The starting design was a 92-residue helical minibinder modelled against the ascorbate-specific IIA component of the PTS system from Enterobacterales.

Target sequence: MLGIVLAGHTGFASGTLKSLKHLLGALPEQCISVEYTDWLSTNMLSRMMCDALHAADSGDGVVFITDILGAAPFRSAALMSHKHSKCEVVVGISLGSMIQLFPQRGGLTASEFRDQALELTRGQATSLWHEQNRHPTVMVRSPEACNIEN

Starting design: SLEEELKEELEEEYEKEFGKNPKIMKIIKKTLKEFNKYLDSGKYGVFELVAIFFHILEEYAGKINKKDLNKIAEIPYEKLMEYAKKKKKAEN

Structure prediction before any mutation:
Amino acid sequence: MLGIVLAGHTGFASGTLKSLKHLLGALPEQCISVEYTDWLSTNMLSRMMCDALHAADSGDGVVFITDILGAAPFRSAALMSHKHSKCEVVVGISLGSMIQLFPQRGGLTASEFRDQALELTRGQATSLWHEQNRHPTVMVRSPEACNIEN
Amino acid sequence: SLEEELKEELEEEYEKEFGKNPKIMKIIKKTLKEFNKYLDSGKYGVFELVAIFFHILEEYAGKINKKDLNKIAEIPYEKLMEYAKKKKKAEN
Repeated sequence: MLGIVLAGHTGFASGTLKSLKHLLGALPEQCISVEYTDWLSTNMLSRMMCDALHAADSGDGVVFITDILGAAPFRSAALMSHKHSKCEVVVGISLGSMIQLFPQRGGLTASEFRDQALELTRGQATSLWHEQNRHPTVMVRSPEACNIEN
Repeated sequence: SLEEELKEELEEEYEKEFGKNPKIMKIIKKTLKEFNKYLDSGKYGVFELVAIFFHILEEYAGKINKKDLNKIAEIPYEKLMEYAKKKKKAEN
């Protein structure tokens, strides 16, 4: 099954994993969290990321989900992905995308997960203002539309 | 038990590294006291226990320089990885 490494600044990885446990009903398998703080050395982060990669990998590939484009977790994941086959790195993935894709990991390669996660996230990235101004029926419903008493 | 062995190893390594620094040792003892509750619960995998240790240690981050904080974090990381390997062997 495709492995996942969640990696980010204080609370991102552990908080996301906690949310996934709650929303999926159980702790997701082959899903490892790595906490980064500004007092950790680059060497320590690299060791933790490498160990997490190997712990998550069952031979079907691993996806790193990181918090900030270009930050230390992302850069460490990028180095790991250059050294290991079937590794992908994504940033900015919504919790909604993760909830939809994590149960489907058995049928996805790392590159397929990457592409589908990005596509789903782009579809979820919006604002109330944009939804109200794009299509009047999307975010605002009449009481009759919400009431099915016919 | 493997858990009691881990606790003893952590205390020994910290005393070796920081035993001459009473301020740091006081913080380490408080951190271990809290961490051991999570270890003893049996609810957490090794990577979760690492994250828990770092979260507890973060409370004291402003009282200790970054180099020492990094060293304080390396010790339990190394010992928890060793503990995880021993625990996997004992289950086989």

The binder met the target with helices 3 and 4. Its F47 lay against target I32, D51, A52 and A55, and its F54 against target W39, L40 and M48. Binder L57, E58, K66, L69 and A73 also gathered around the target's loop residue W39, while binder E74, Y77 and E78 faced the target helix bearing M44 and R47. All structures, and all judgments of whether binding rose, fell or held, were computed rather than measured.

## Variant 1: F47I/A51H/A73I

Binding was examined for F47I/A51H/A73I, and the prediction was a large loss relative to the starting design, the initial baseline. In helix 3, the mutations removed the F47 ring and enlarged A51 beside target E35; in helix 4, they enlarged A73 against target W39. The variant could not be placed reliably, leaving both lost packing and crowding as possible causes.

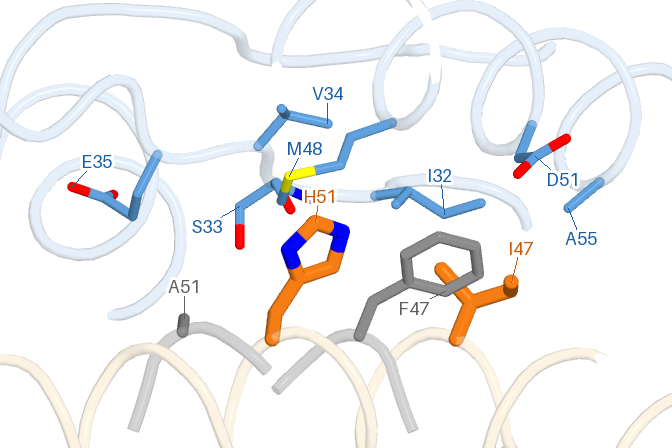
F47I and A51H near target I32, E35, D51 and A55, with old side chains gray, new ones orange and target residues blue. Throughout, dashed lines are the polar contacts of just the one model drawn; the text goes by what most predictions agree on, which may be fewer bonds.

## Variant 2: F47M/H55R/Y77F

The binder was altered by F47M/H55R/Y77F, and its predicted grip loosened greatly. Binder H55 had only grazed target G11, S14 and E35, whereas Y77 had rested on target M44 and M48 and hydrogen-bonded to D51. No dependable complex emerged. Losing the F47 ring or the Y77 hydroxyl may have mattered, but their effects were not separated here.

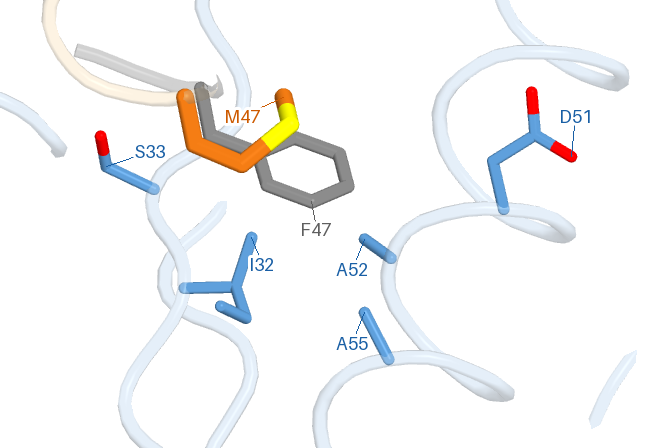
F47M, laid onto the baseline pose, near target I32, D51, A52 and A55.

## Variant 3: H55F

H55F, in helix 3, was predicted to disfavor binding. Unlike the histidine, which had brushed the target, the phenylalanine found no lasting contact, and binder K66 lost its salt bridge to target D38. In this background, the nonpolar ring apparently offered nothing to offset that loss.

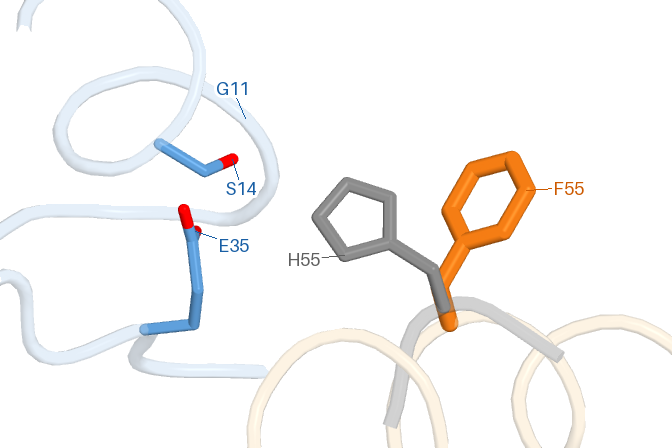
H55F near target G11, S14 and E35.

## Variant 4: F47V

Carrying F47V, the binder formed a modelled interaction far weaker than the baseline's, with no well-defined binding position. A short, branched valine probably could not span the largely nonpolar patch around target I32, A52 and A55 that phenylalanine had covered.

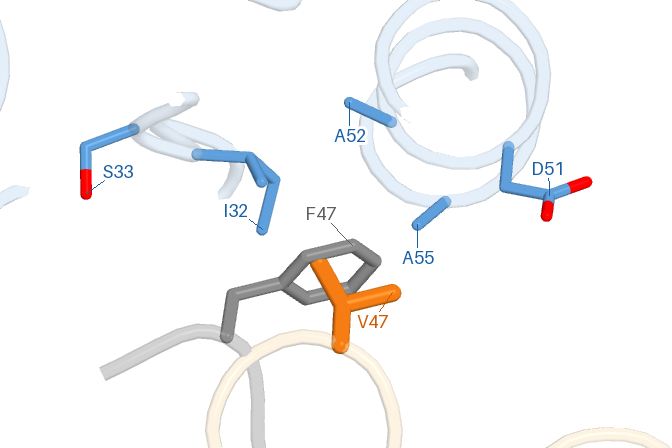
F47V near target I32, D51, A52 and A55.

## Variant 5: E59K

For E59K, the computed result was a gain in binding over the baseline. Neither side chain at this helix 3 position touched the target steadily. Elsewhere, binder E58 settled against target W39, and binder K66 and N70 gained hydrogen bonds to the backbone of target D38 and W39, respectively. The K66 salt bridge was lost, as was the contact of binder L57 with target W39. The charge reversal may have suited a target surface bearing the acidic E35 and D38, though no direct contact showed this. E59K was carried forward as the new baseline.

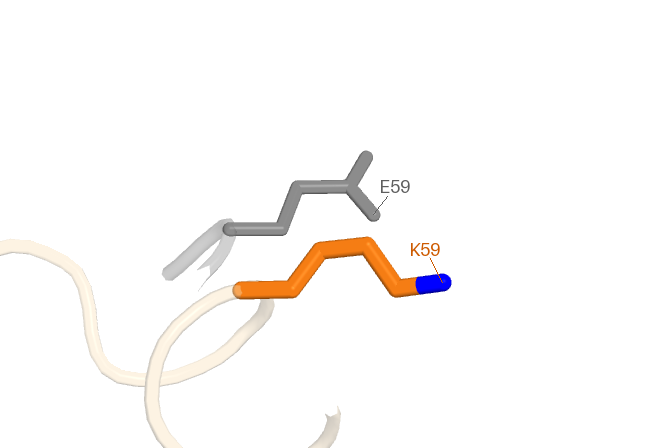
E59K, with no target residue near enough to be drawn.

## Variant 6: F54W/K66Y/N70T

Introducing F54W/K66Y/N70T sharply loosened the predicted hold on the target. All three original residues had engaged the target's D38–S41 loop, with binder N70 hydrogen-bonding to both W39 and S41. The new arrangement was uncertain. Bulkier rings may have crowded the loop, or the shorter threonine may have fallen short of it.

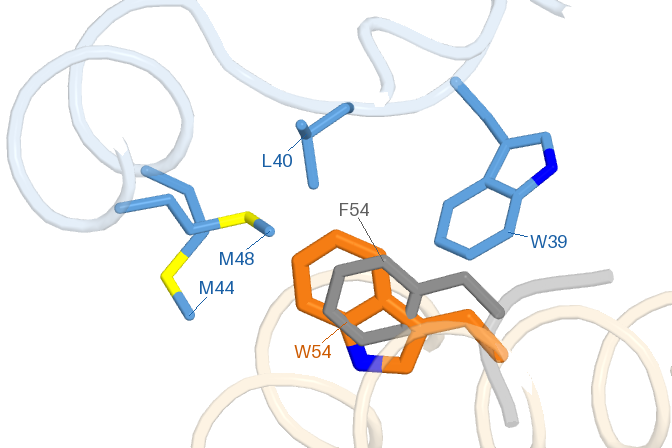
F54W near target W39, L40, M44 and M48.

## Variant 7: E9K/K59E/Y60Q

E9K/K59E/Y60Q strongly disfavored computed binding. None of these positions, in helices 1 and 3, held a steady target contact before or after, although binder N70 lost its hydrogen bond to the target W39 backbone and its contact with L40. Undoing E59K probably contributed, but the contacts did not explain so large a decline.

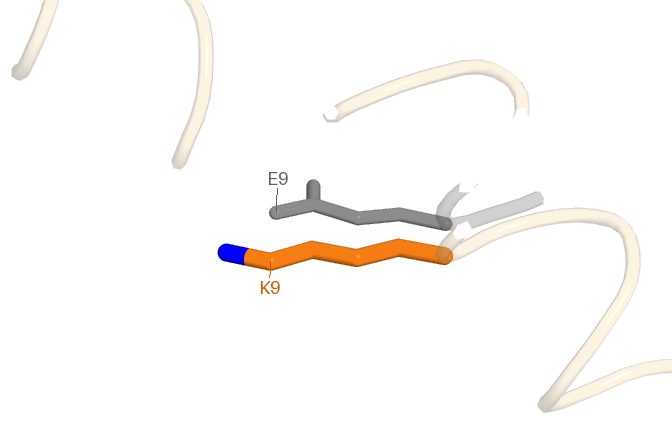
E9K, with no target residue within drawing range.

## Variant 8: N70L/A73V/Y77L

With N70L/A73V/Y77L in helix 4, the interaction was expected to be much weaker than the baseline's, and the binder's placement was unresolved. Leucine could supply neither the hydrogen bonds of N70 to the target loop nor that of Y77 to target D51, and valine added bulk beside target W39. Any of these could have contributed.

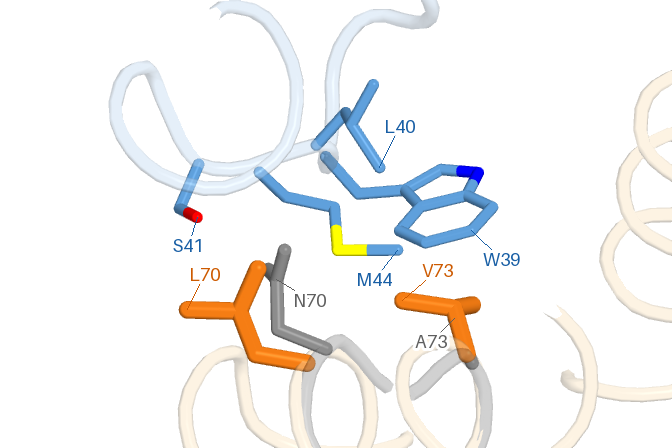
N70L and A73V, superimposed on the baseline pose, near target W39, L40, S41 and M44.

## Variant 9: Y77F

Y77F was examined alone, and the result was a large predicted loss of binding, with no trustworthy model of the complex. The mutation kept the ring that had lain on target M44 and M48 and removed only the hydroxyl. This suggested that the hydrogen bond to target D51 was important for positioning helix 4.

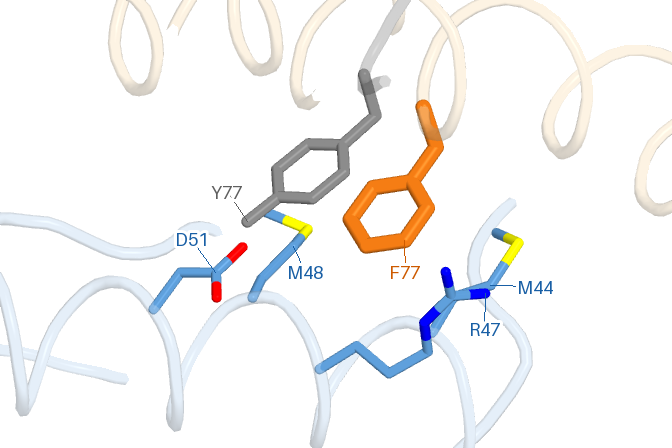
Y77F near target M44, R47, M48 and D51.

## Variant 10: F54L

The binder was altered by F54L, and its modelled grip stayed about as it was. Leucine kept contact with target W39 but not L40 or M48. Binder L57 regained target W39, while binder E58 stopped leaning on it and K66 lost its hydrogen bond to target D38. A smaller hydrophobic side chain thus seemed sufficient, but the mutation was not retained.

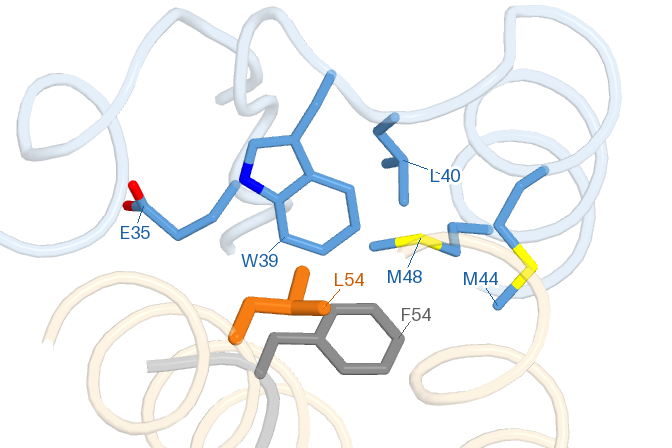
F54L near target W39, L40 and M48.

## Variant 11: A51I/A73L/E74D

A51I/A73L/E74D, within the binding face, was predicted to impair binding severely, and no convincing complex was obtained. The alanines had sat against target E35 and W39, where larger side chains may not have fitted. Binder E74 had only skimmed target M44, though an effect of shortening it could not be excluded.

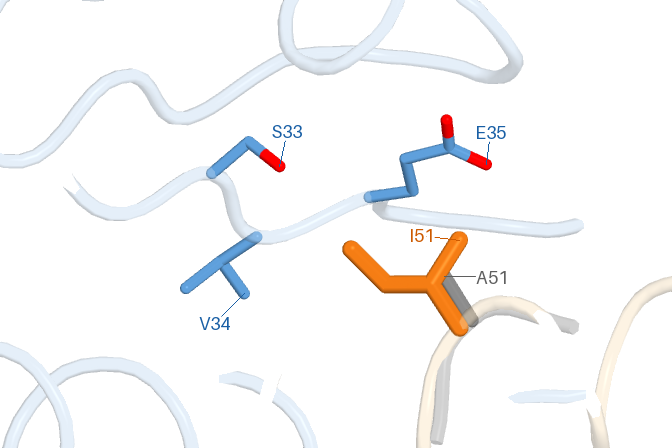
A51I near target S33, V34 and E35.

## Variant 12: H55F/I64L/P76Q

Carrying H55F/I64L/P76Q, the binder formed a stronger predicted interaction than the baseline did. Where H55 had lacked a stable contact, F55 lay against target S14 and E35. Binder L57 returned to target W39, while N70 gave up its W39 backbone hydrogen bond and its contact with target L40. Binder positions 64, in a loop, and 76, in helix 4, remained without steady target contacts, although replacing proline may have steadied that helix.

Because H55F alone had been unfavorable in the starting design, its new contacts probably depended on K59, L64 or Q76, and no single mutation could be credited. All three mutations joined E59K in the baseline.

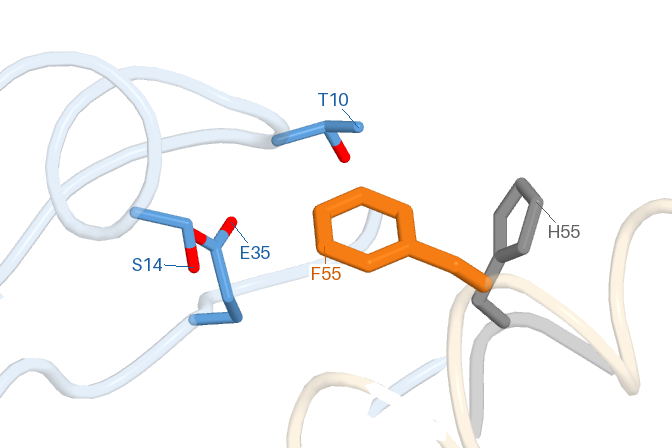
H55F near target T10, S14 and E35.

## Variant 13: F47V/L69E/E74R

Evaluation of F47V/L69E/E74R gave a large computed loss of binding and left the binder's orientation in doubt. Besides repeating F47V, the variant put a charge where L69 had met target W39. It also reversed the charge at position 74, which had touched target M44, possibly inviting repulsion from target R47.

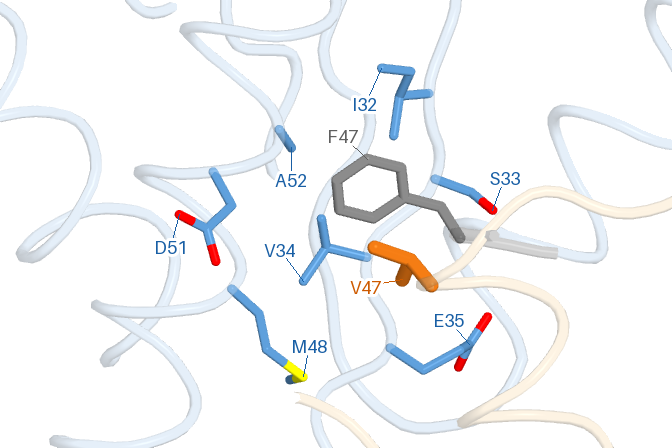
F47V, overlaid on the baseline pose, near target I32, M48, D51 and A52.

## Variant 14: L69V/A73M/E78Y

Altering helix 4 by L69V/A73M/E78Y greatly loosened the expected grip. Binder V69 still touched target W39, and M73 reached both W39 and L40. Binder Y78 lay against target M44 and R47, replacing the salt bridge to R47 with a hydrogen bond. However, binder F54 and L57 lost target W39, and Y77 lost target R47. The larger side chains may have gained their contacts by displacing their neighbors.

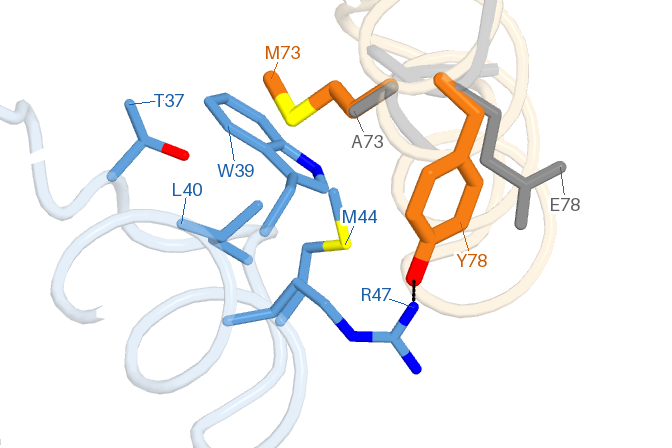
A73M and E78Y near target W39, L40, M44 and R47.

## Variant 15: N36F/F54L/K89E

N36F/F54L/K89E had a roughly neutral influence on predicted binding. Binder positions 36 and 89, in helices 2 and 4, made no persistent target contact. Whereas F54 had touched target T37, W39, L40 and M48, leucine kept only W39. Binder N70 recovered its hydrogen bond to the target W39 backbone and its contact with L40, perhaps compensating. The baseline was unchanged.

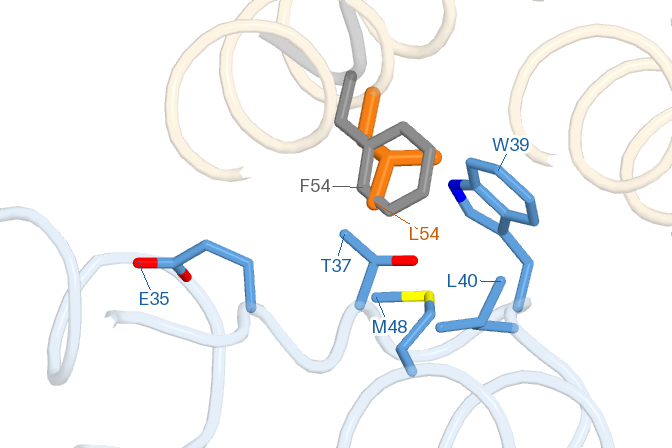
F54L near target T37, W39, L40 and M48.

## Variant 16: Y77S

With Y77S, the computed interaction was far weaker than the baseline's, and the binder had no clear docking position. Serine retained a hydroxyl but was probably too short to reach target D51, and it lacked the ring that had covered target M44, R47 and M48. Together with Y77F, this implied that both ring and hydroxyl were needed.

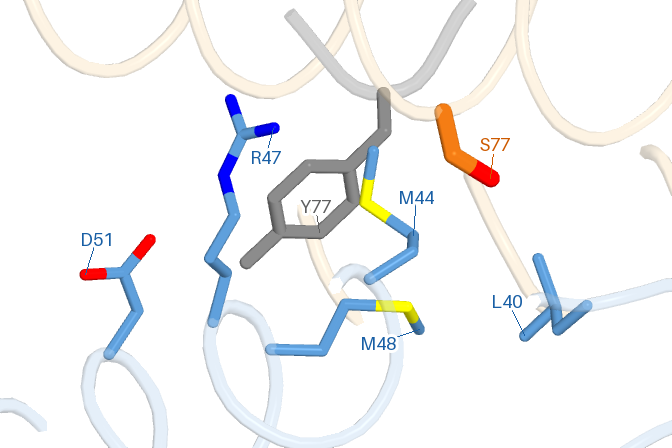
Y77S near target M44, R47, M48 and D51.

## Final design and target preferences

The best design was variant 12, which differed from the start by H55F/E59K/I64L/P76Q and was predicted to bind far better, through a confidently modelled interface.

Final sequence: SLEEELKEELEEEYEKEFGKNPKIMKIIKKTLKEFNKYLDSGKYGVFELVAIFFFILEKYAGKLNKKDLNKIAEIQYEKLMEYAKKKKKAEN

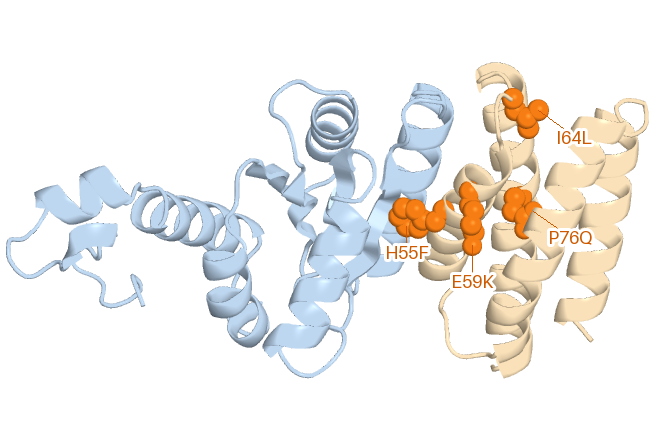
The final complex, with the target pale blue, the binder pale orange and the side chains of H55F/E59K/I64L/P76Q as orange spheres.

The predictions favored a binder anchored by phenylalanine at position 47, on the target patch around I32, A52 and A55, and by tyrosine at 77, covering target M44 and M48 while hydrogen-bonding to D51. Around target W39 they favored nonpolar binder residues: phenylalanine or leucine at 54, alongside L57, L69 and a small A73. The best design also kept binder N70 hydrogen-bonded to target S41 and E78 paired with target R47, although positions 69, 70, 73 and 78 were changed only in combinations, and 57 not at all.

Predicted gains came from mutations at the margin of this interface or outside it, namely lysine at 59 and then F55 together with L64 and Q76. The predictions argued against shrinking binder F47 or removing either the ring or the hydroxyl of Y77 and, less conclusively, against enlarging A51 or A73 or replacing N70.